# Reading a nanobody's interface with a DUF1971 domain-containing protein

The target is a DUF1971 domain-containing protein from Sneathiella.

Target sequence: MADPFQNLTKYSETPVFTEKSVPKSLQAAHSTKPGVWGKLCVLTGGLEFVLEAPVPVATFIQSGNHAVIEPTVRHHVQVTQPVTFKVEFYRG

Starting nanobody, the binder, numbered sequentially along the chain: EVQLQASGGGLVQAGGSLRLSCAASRSISSLIAMGWYRQAPGKQRELVASILSGGMEIYPDSVKGRFAISRDNAENTVYLQMNSLKPEDTAVYYCNTEDRNGDDFWGQGTQVTVSS

This is the structural model for those sequences.
């Protein structure tokens, strides 16, 4: 029952990215600002969502599913196959 | 095709500030991502800051809280404000843009040297 987004307000989102258009910055380790949550929504295909610390953990996210980006947590995406996805941003 | 002109580099003492500019030859409002990368001697080029279409700003931990990226669509220019500079920030800084087709474009770089 823990939906980290249920008490948060969406305030922005990226355009839809493809395997050809995904920015290089999303594929390098990075984090969001304090208080900023991300919902990485895969629309078609799939990608790997990688949490960096302290031991990297990769999860394959398929269409219809999402990854949770917690504030300040280092992560990146790996795109090795056709995919469409976007990131929605939330705050309290 | 986008041509990028980076400027604003120089020599600065540790703790100081610099502001880099990257002027684009066409409107930046249609680009999907704009950013700054740096390369120090003997190291691979690394992300310093990126701003995505939609306004998301992305920073690695090494510069977070010290550097700020911004853009001015009317001037077709992307800026990098660098504060609290450290000798480890010494590098050539390159601006980069990416379009919706996945093509990316690079400026010629500007040297930033931070002395202790």
């Amino acid at each position: 029952m823990a939906d980290p987004f249920q008490n948060l307000t969406k305030y922005s989102e990226t355009p839809v990215f493809t395997e050809k258009s995904v920015p290089k910055s999303l594929q390098a380790a990075h984090s969001t600002k304090p208080g900023v949550w991300g919902k990485l929504c895969v629309l078609t295909g799939g990608l790997e969502f990688v949490l960096e610390a302290p031991v990297p953990v990769a999860t394959f996210i398929q269409s219809g599913n999402h990854a949770v980006i917690e504030p300040t947590v280092r992560h990146h995406v790996q795109v090795t196959q056709p995919v469409t996805f976007k990131v929605e941003f939330y705050r309290g | 095709e986008v041509q990028l002109q980076a400027s604003g580099g120089g020599l600065v003492q540790a703790g100081g500030s610099l502001r880099l500019s990257c002027a684009a030859s066409r409107s930046i409002s249609s680009l999907i991502a704009m950013g700054w990368y740096r390369q120090a001697p003997g190291k691979q080029r690394e992300l310093v800051a990126s701003i995505l279409s939609g306004g998301m700003e992305i920073y690695p931990d090494s510069v977070k809280g010290r550097f700020a990226i911004s853009r001015d669509n009317a001037e077709n220019t992307v800026y990098l404000q660098m504060n609290s500079l450290k000798p480890e920030d010494t590098a050539v800084y390159y601006c980069n843009t990416e379009d919706r087709n996945g093509d990316d474009f690079w400026g010629q770089g500007t040297q930033v040297t931070v002395s202790s």

Nothing here is measured in the laboratory: the structures and the effects on binding are all computational predictions.

## CDR1, with first looks at CDR2 and CDR3

Trial 1. Ile32 sits in CDR1, the first of the binder's three variable loops, and rests against the target's Pro15 and Phe17. Say we engineer Ile32Leu into the binder. Gain, loss, or no real change in binding?

Prediction: Loss. The starting design stays the running best. The model finds no trustworthy placement for Leu32, so its new contacts cannot be read. Leucine is as nonpolar as isoleucine and about the same size, so neither property explains the result.

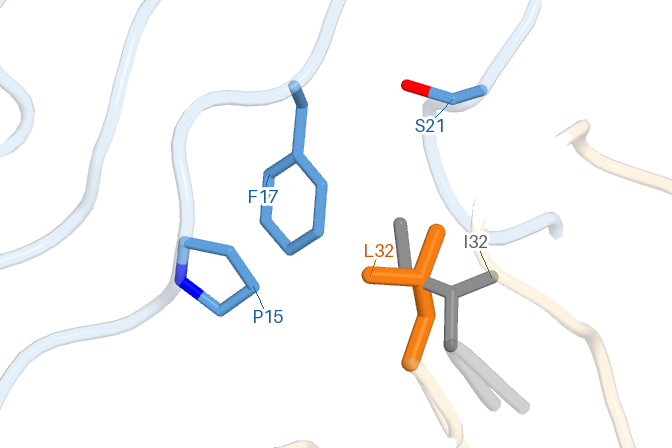
Close-up of Ile32Leu, with the old side chain in gray, the new one in orange and the target's Pro15, Phe17 and Ser21 in blue. These views use one predicted model apiece and draw its polar contacts as dashes; a bond that most other predictions lack is treated as absent in the text.

Trial 2. Tyr59, in CDR2, only grazes the target's His30 and Ser31. Is the Tyr59Leu variant expected to keep, gain or lose binding to the target?

Prediction: Likely to lose binding, so the running best is unchanged. Leu59 has no reliable modelled position either. One plausible reason is that leucine gives up both the aromatic ring and the polar hydroxyl of tyrosine, beside a stretch of target that includes polar residues.

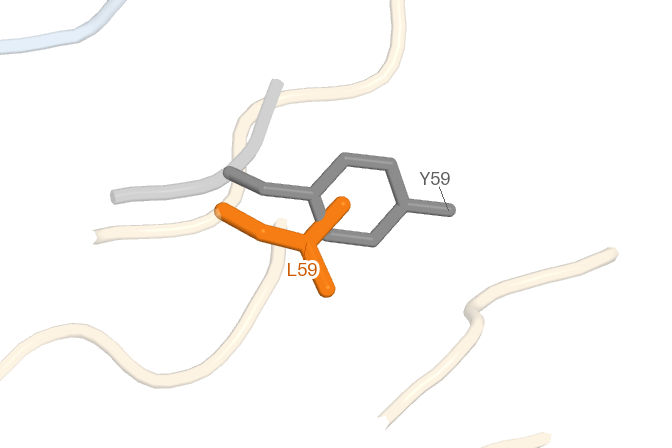
Close-up of Tyr59Leu, where no target residue is close enough to be drawn.

Trial 3. Back to Ile32 in CDR1, still lying against the target's Pro15 and Phe17. This time the mutation is Ile32Ala, which trims the side chain to a single methyl group. Is that bad news for binding?

Prediction: Yes, binding suffers, and the running best stands. Alanine has less surface to offer a nonpolar neighbor, but its placement is too uncertain to show what is lost. The contacts leave the result unexplained.

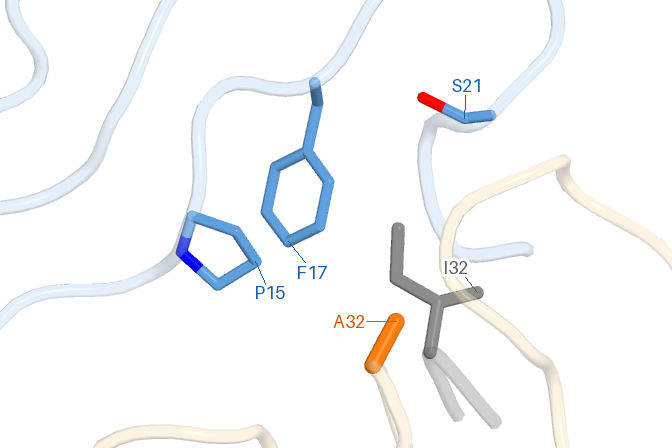
Close-up of Ile32Ala, with the target's Pro15, Phe17 and Ser21.

Trial 4. Now two mutations arrive together: Ala33Ile/Glu98Ser. Ala33, in CDR1, touches the target's Pro23. Glu98, in CDR3, forms a salt bridge with the target's Lys24, lies along it, and hydrogen-bonds to its backbone. Say we engineer both into the binder. Gain, loss, or no real change?

Prediction: Loss. The running best is not replaced. Neither new side chain has a dependable pose. Serine carries no negative charge to pair with Lys24, which may contribute, but the larger residue at 33 could matter too. This trial cannot separate them.

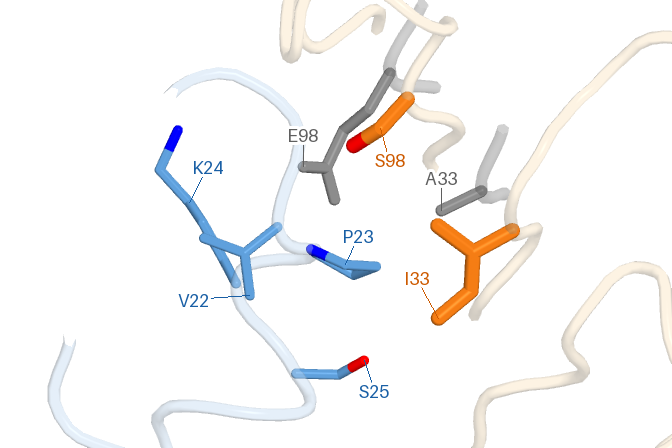
Close-up of Ala33Ile and Glu98Ser, with the target's Val22, Pro23, Lys24 and Ser25.

## CDR2 and the target's nonpolar patch

Trial 5. Leu52, in CDR2, nestles against the target's Pro23 and Leu26, both nonpolar. Would the Leu52Tyr variant be expected to keep, gain or lose binding?

Prediction: Likely to lose binding, and the running best remains the starting design. The model does not settle on a position for Tyr52. A reasonable inference is that tyrosine, bulkier and partly polar, suits this nonpolar spot less well than leucine.

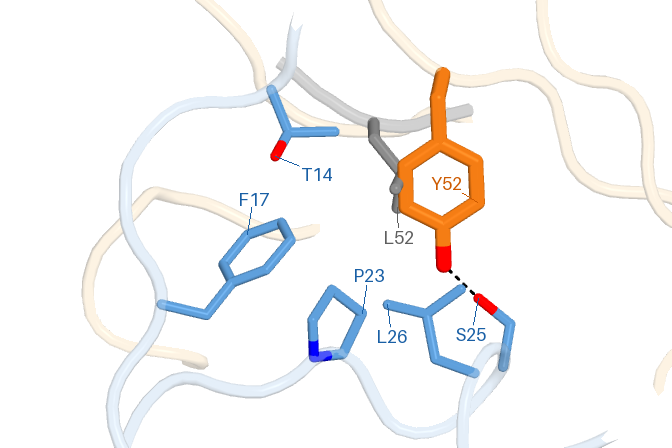
Close-up of Leu52Tyr, with the target's Thr14, Phe17, Pro23, Ser25 and Leu26.

Trial 6. Ile58, also in CDR2, rests on the target's Ser25, Leu26 and His30. The mutation is Ile58Leu, one nonpolar side chain for another of similar size. Is it bad news for binding?

Prediction: No, good news: binding rises. Ile58Leu is carried forward in the new running best. Leu58 keeps all three contacts. Around it, the binder's Leu47 gains contact with Ala28, Met56 with Thr32, and Tyr59 forms a backbone-to-backbone hydrogen bond with Ser31. Meanwhile Tyr37 and Glu98 lose packing against Lys24, and Asn96 loses its hydrogen bond there. With gains and losses side by side, the contacts don't settle why the balance improves.

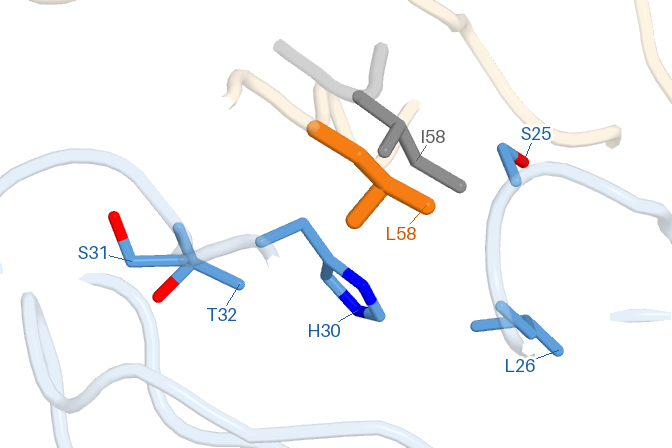
Close-up of Ile58Leu, with the target's Ser25, Leu26, His30, Ser31 and Thr32.

Trial 7. Ser53, in CDR2, sits against the target's Pro15. Say we engineer Ser53Gly, which removes the side chain altogether. Gain, loss, or no real change in binding?

Prediction: Gain. Ser53Gly joins Ile58Leu in the running best. Gly53 now makes only light contact with Glu13, Thr14, Pro15 and Phe89. Elsewhere, Met56 reaches Val87 and Glu98 again lies against Lys24. Perhaps little is lost because serine's polar side chain has no polar partner at Pro15.

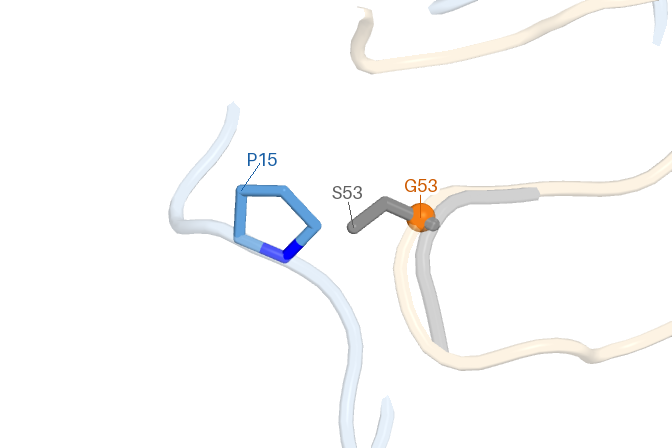
Close-up of Ser53Gly, with the target's Pro15.

## CDR1 and CDR3, around Ser21 and Lys24

Trial 8. In the running best, Ile32 of CDR1 touches the target's Pro15, Phe17, Ser21 and Pro23. Ile32Asp puts a negative charge there. Is this variant expected to keep, gain or lose binding?

Prediction: Likely to keep it. With no real change, the running best is retained. Asp32 has no steady contact with the target. That is hard to square with the losses predicted for leucine and alanine here, although those were tried before positions 53 and 58 changed. The contacts do not resolve the puzzle.

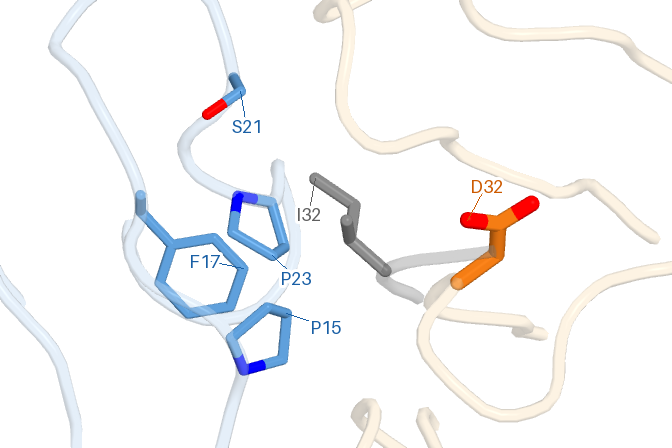
Close-up of Ile32Asp, with the target's Pro15, Phe17, Ser21 and Pro23.

Trial 9. Arg100, in CDR3, brushes the target's Ser21 and does little else. Arg100Ala removes a long, positively charged side chain. Bad news for binding?

Prediction: No, it's neutral news, and the running best stays put. Ala100 brushes Ser21 just as lightly. The likely reason is simple: the arginine has no strong contact to lose.

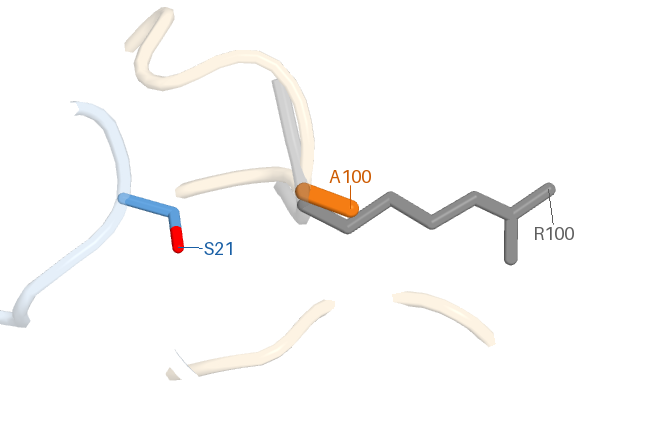
Close-up of Arg100Ala, with the target's Ser21.

Trial 10. Asp104, in CDR3, forms a salt bridge with the target's Lys24. Say we engineer Asp104Val, trading the charge for a nonpolar side chain. Gain, loss, or no real change?

Prediction: Loss. The running best holds. Val104 still lies against Lys24, but its salt bridge is gone, and so is the one from the binder's Glu98. Valine has no charge to offer a lysine, which probably accounts for at least part of the drop.

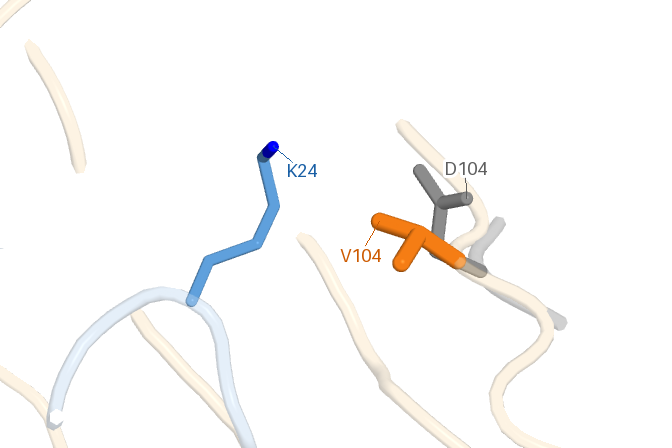
Close-up of Asp104Val, with the target's Lys24.

Trial 11. Two CDR3 mutations come together: Arg100Tyr/Asp104Gln. As before, Arg100 grazes Ser21 and Asp104 pairs with Lys24. Is the double variant expected to keep, gain or lose binding?

Prediction: Likely to lose binding, and by a large margin; the running best is untouched. Neither new residue is placed with confidence. Glutamine is polar but uncharged, so losing the ionic partner for Lys24 may contribute. Tyrosine at 100 may also contribute, since the neutral result for alanine says nothing about a large ring.

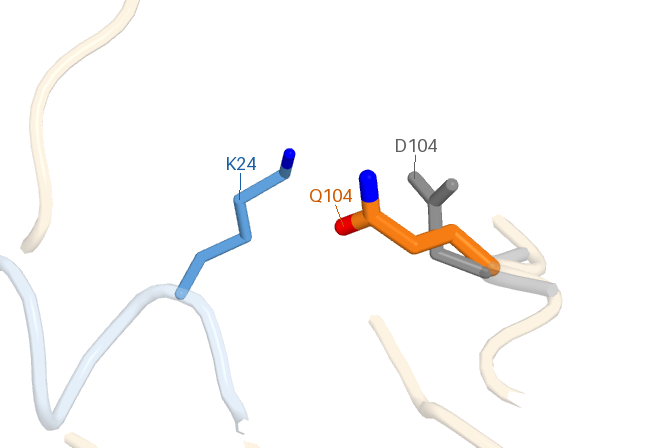
Close-up of Asp104Gln, with the target's Lys24.

Trial 12. Gly102, in CDR3, lightly touches the target's Lys20 and Ser21. Gly102Tyr adds a large aromatic side chain. Is it bad news for binding?

Prediction: Yes, binding suffers, and the running best is kept. Tyr102 does gain firm contact with Lys20 and Ser21, but the binder's Ile32 loses its contact with Pro15. The added bulk may disturb its surroundings, so more contact at one residue need not mean a better interface.

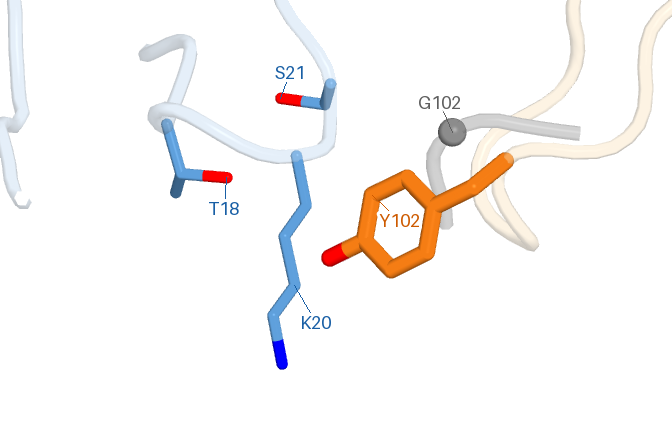
Close-up of Gly102Tyr, with the target's Thr18, Lys20 and Ser21.

## CDR2 and its polar contacts

Trial 13. Ser50, in CDR2, hydrogen-bonds to the target's Ser25, in a helix. Say we engineer Ser50Asn, a larger side chain that can also hydrogen-bond. Gain, loss, or no real change in binding?

Prediction: Loss, and a large one. The running best survives. Asn50 keeps the hydrogen bond and adds packing on Ser25, while Tyr37 regains contact with Lys24. The one listed loss is Lys64's hydrogen bond to the backbone of Thr32. Asparagine's extra size may be poorly tolerated, but these contacts don't explain so large a drop.

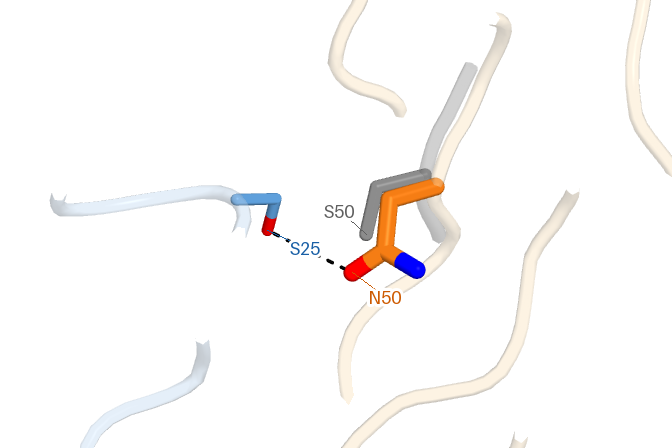
Close-up of Ser50Asn, with the target's Ser25.

Trial 14. In the running best, Tyr59 shares a backbone-to-backbone hydrogen bond with the target's Ser31 and lies against Lys33. Tyr59Glu offers that lysine a negative charge. Would the variant keep, gain or lose binding?

Prediction: Likely to lose binding, so the running best does not change. Glu59 keeps both contacts and adds a salt bridge with Lys33. However, Met56 trades Thr32 and Val87 for Tyr11 and Val36, and Lys64 loses its hydrogen bond to the backbone of Thr32. As with leucine at this position, the missing aromatic ring may be part of the cost.

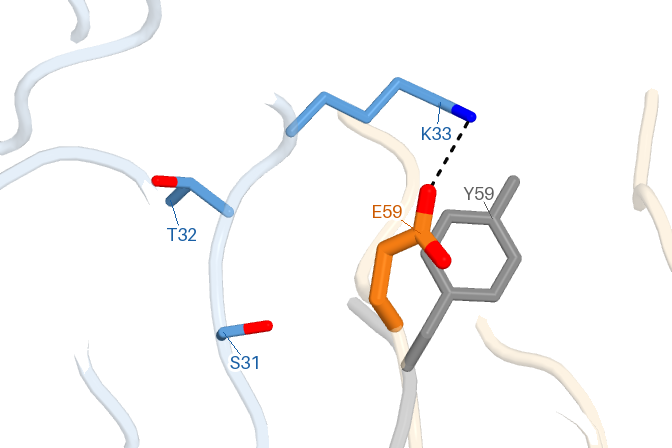
Close-up of Tyr59Glu, with the target's Ser31, Thr32 and Lys33.

Trial 15. Gly54, in CDR2, uses its own backbone to hydrogen-bond to the target's Ser12, in a strand. Gly54Met gives this position a long side chain. Bad news for binding?

Prediction: Yes, binding suffers badly, and the running best remains. Met54 merely skims Ser12 and Glu13, without the hydrogen bond. Met56 swaps Val87 for Val36, and Leu58 loses Leu26. Probably the added bulk keeps the backbone from sitting as it did.

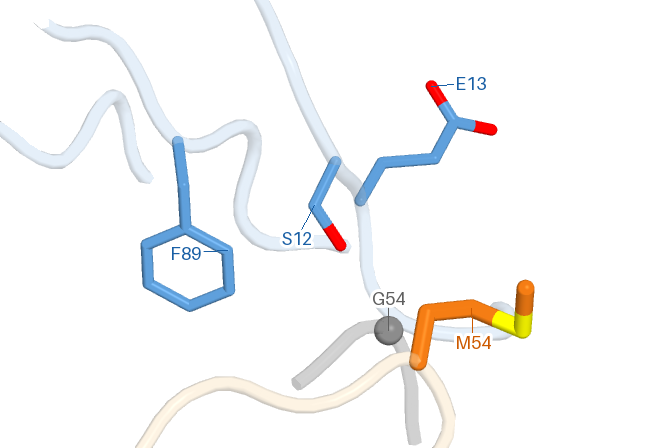
Close-up of Gly54Met, with the target's Ser12, Glu13 and Phe89.

## CDR2 paired with CDR1 and CDR3

Trial 16. The pair here is Glu57Trp/Glu98Gln. Glu57, in CDR2, forms a salt bridge with the target's Lys33 and packs along it. Glu98, in CDR3, does the same with Lys24, also touching Pro23 and hydrogen-bonding to Lys24's backbone. Say we engineer both changes. Gain, loss, or no real change?

Prediction: Loss, again large, with the running best unaltered. The model offers no dependable pose for either new residue. Both mutations remove a negative charge that faces a lysine, a likely factor, though their shares cannot be divided.

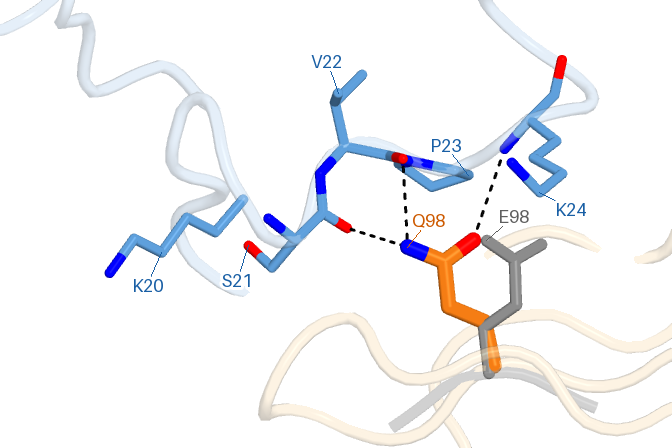
Close-up of Glu98Gln, with the target's Lys20, Ser21, Val22, Pro23 and Lys24.

Trial 17. Next comes Leu31Phe/Met56Leu. Leu31, in CDR1, has no steady contact with the target. Met56, in CDR2, touches Thr32, Val87 and Phe89. Is the double variant expected to keep, gain or lose binding?

Prediction: Likely to gain binding. Both mutations are carried forward in a new running best. Phe31 still has no steady contact, Leu56 keeps only Phe89, and Ile32 lets go of Pro23. Fewer contacts accompany a better prediction, so the contacts don't explain it, and neither mutation can claim the credit alone.

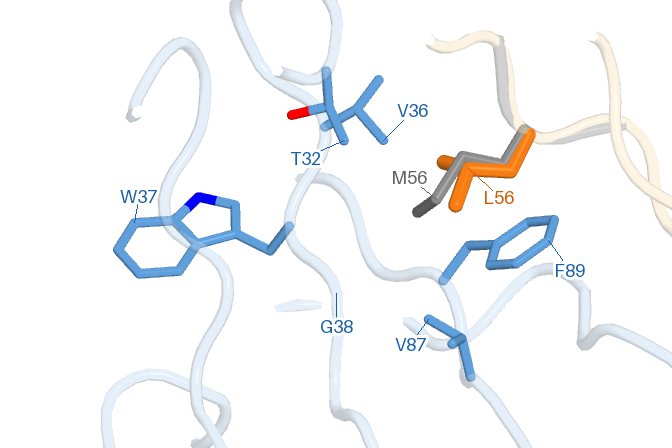
Close-up of Met56Leu, with the target's Thr32, Val36, Trp37, Gly38, Val87 and Phe89.

Trial 18. The mutations are Leu56Asp/Asp99Ser. Leu56 now rests on the target's Phe89, while Asp99, in CDR3, just grazes Ser21. Is this pair bad news for binding?

Prediction: Yes, binding suffers heavily, and the running best is kept. Asp56 gains hydrogen bonds to Tyr11 and Ser12 and still touches Phe89; Ser99 grazes Ser21 as before. Leu52 shifts from Thr14 and Leu26 to Phe89, and Gly54 loses its backbone hydrogen bond to Ser12. A charged side chain beside aromatic Phe89 is a plausible problem, but the paired change at 99 keeps that uncertain.

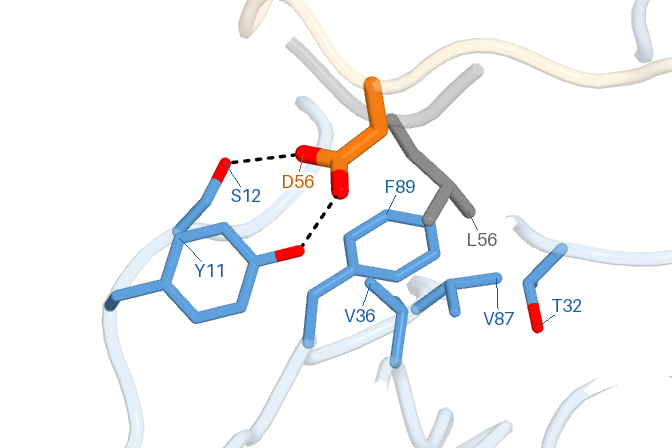
Close-up of Leu56Asp, with the target's Tyr11, Ser12, Thr32, Val36, Val87 and Phe89.

## The whole interface

The overall best is the design from trial 17, carrying Leu31Phe, Ser53Gly, Met56Leu and Ile58Leu. It is predicted to bind far better than the starting design, with a confidently modelled interface.

Final binder sequence: EVQLQASGGGLVQAGGSLRLSCAASRSISSFIAMGWYRQAPGKQRELVASILGGGLELYPDSVKGRFAISRDNAENTVYLQMNSLKPEDTAVYYCNTEDRNGDDFWGQGTQVTVSS

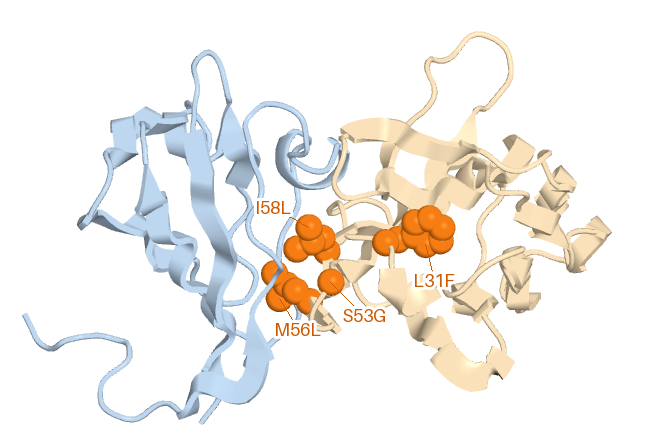
The whole final complex, with the target in pale blue, the binder in pale orange and the side chains that differ from the start as orange spheres.

What does this target want from a binder? The predictions favor negative charge facing its lysines. Asp104 and Glu98 meet Lys24, and Glu57 meets Lys33. The case is clearest at 104, where valine alone is predicted to cost binding; 98 and 57 are changed only alongside other residues. Asp61 pairs with Arg74 in the same way, but is never tested.

Along the nonpolar patch, the predictions favor leucine at 52, against Pro23 and Leu26, and at 58, against Leu26 and its neighbors. Leucine at 56, facing Phe89, belongs to the best design, though its own contribution is not isolated.

Small residues suit the tight places: serine at 50, and glycine at 53, 54 and 102. Tyrosine is favored at 59 over both leucine and glutamate. Position 100 tolerates alanine, while 32 gives no simple rule.

What to avoid, then, is bulk at 50, 54 or 102, and the loss of charge opposite Lys24. Nor should a new contact be taken as proof of progress: Tyr102, Asn50 and Glu59 all gain one, and all are predicted to weaken binding.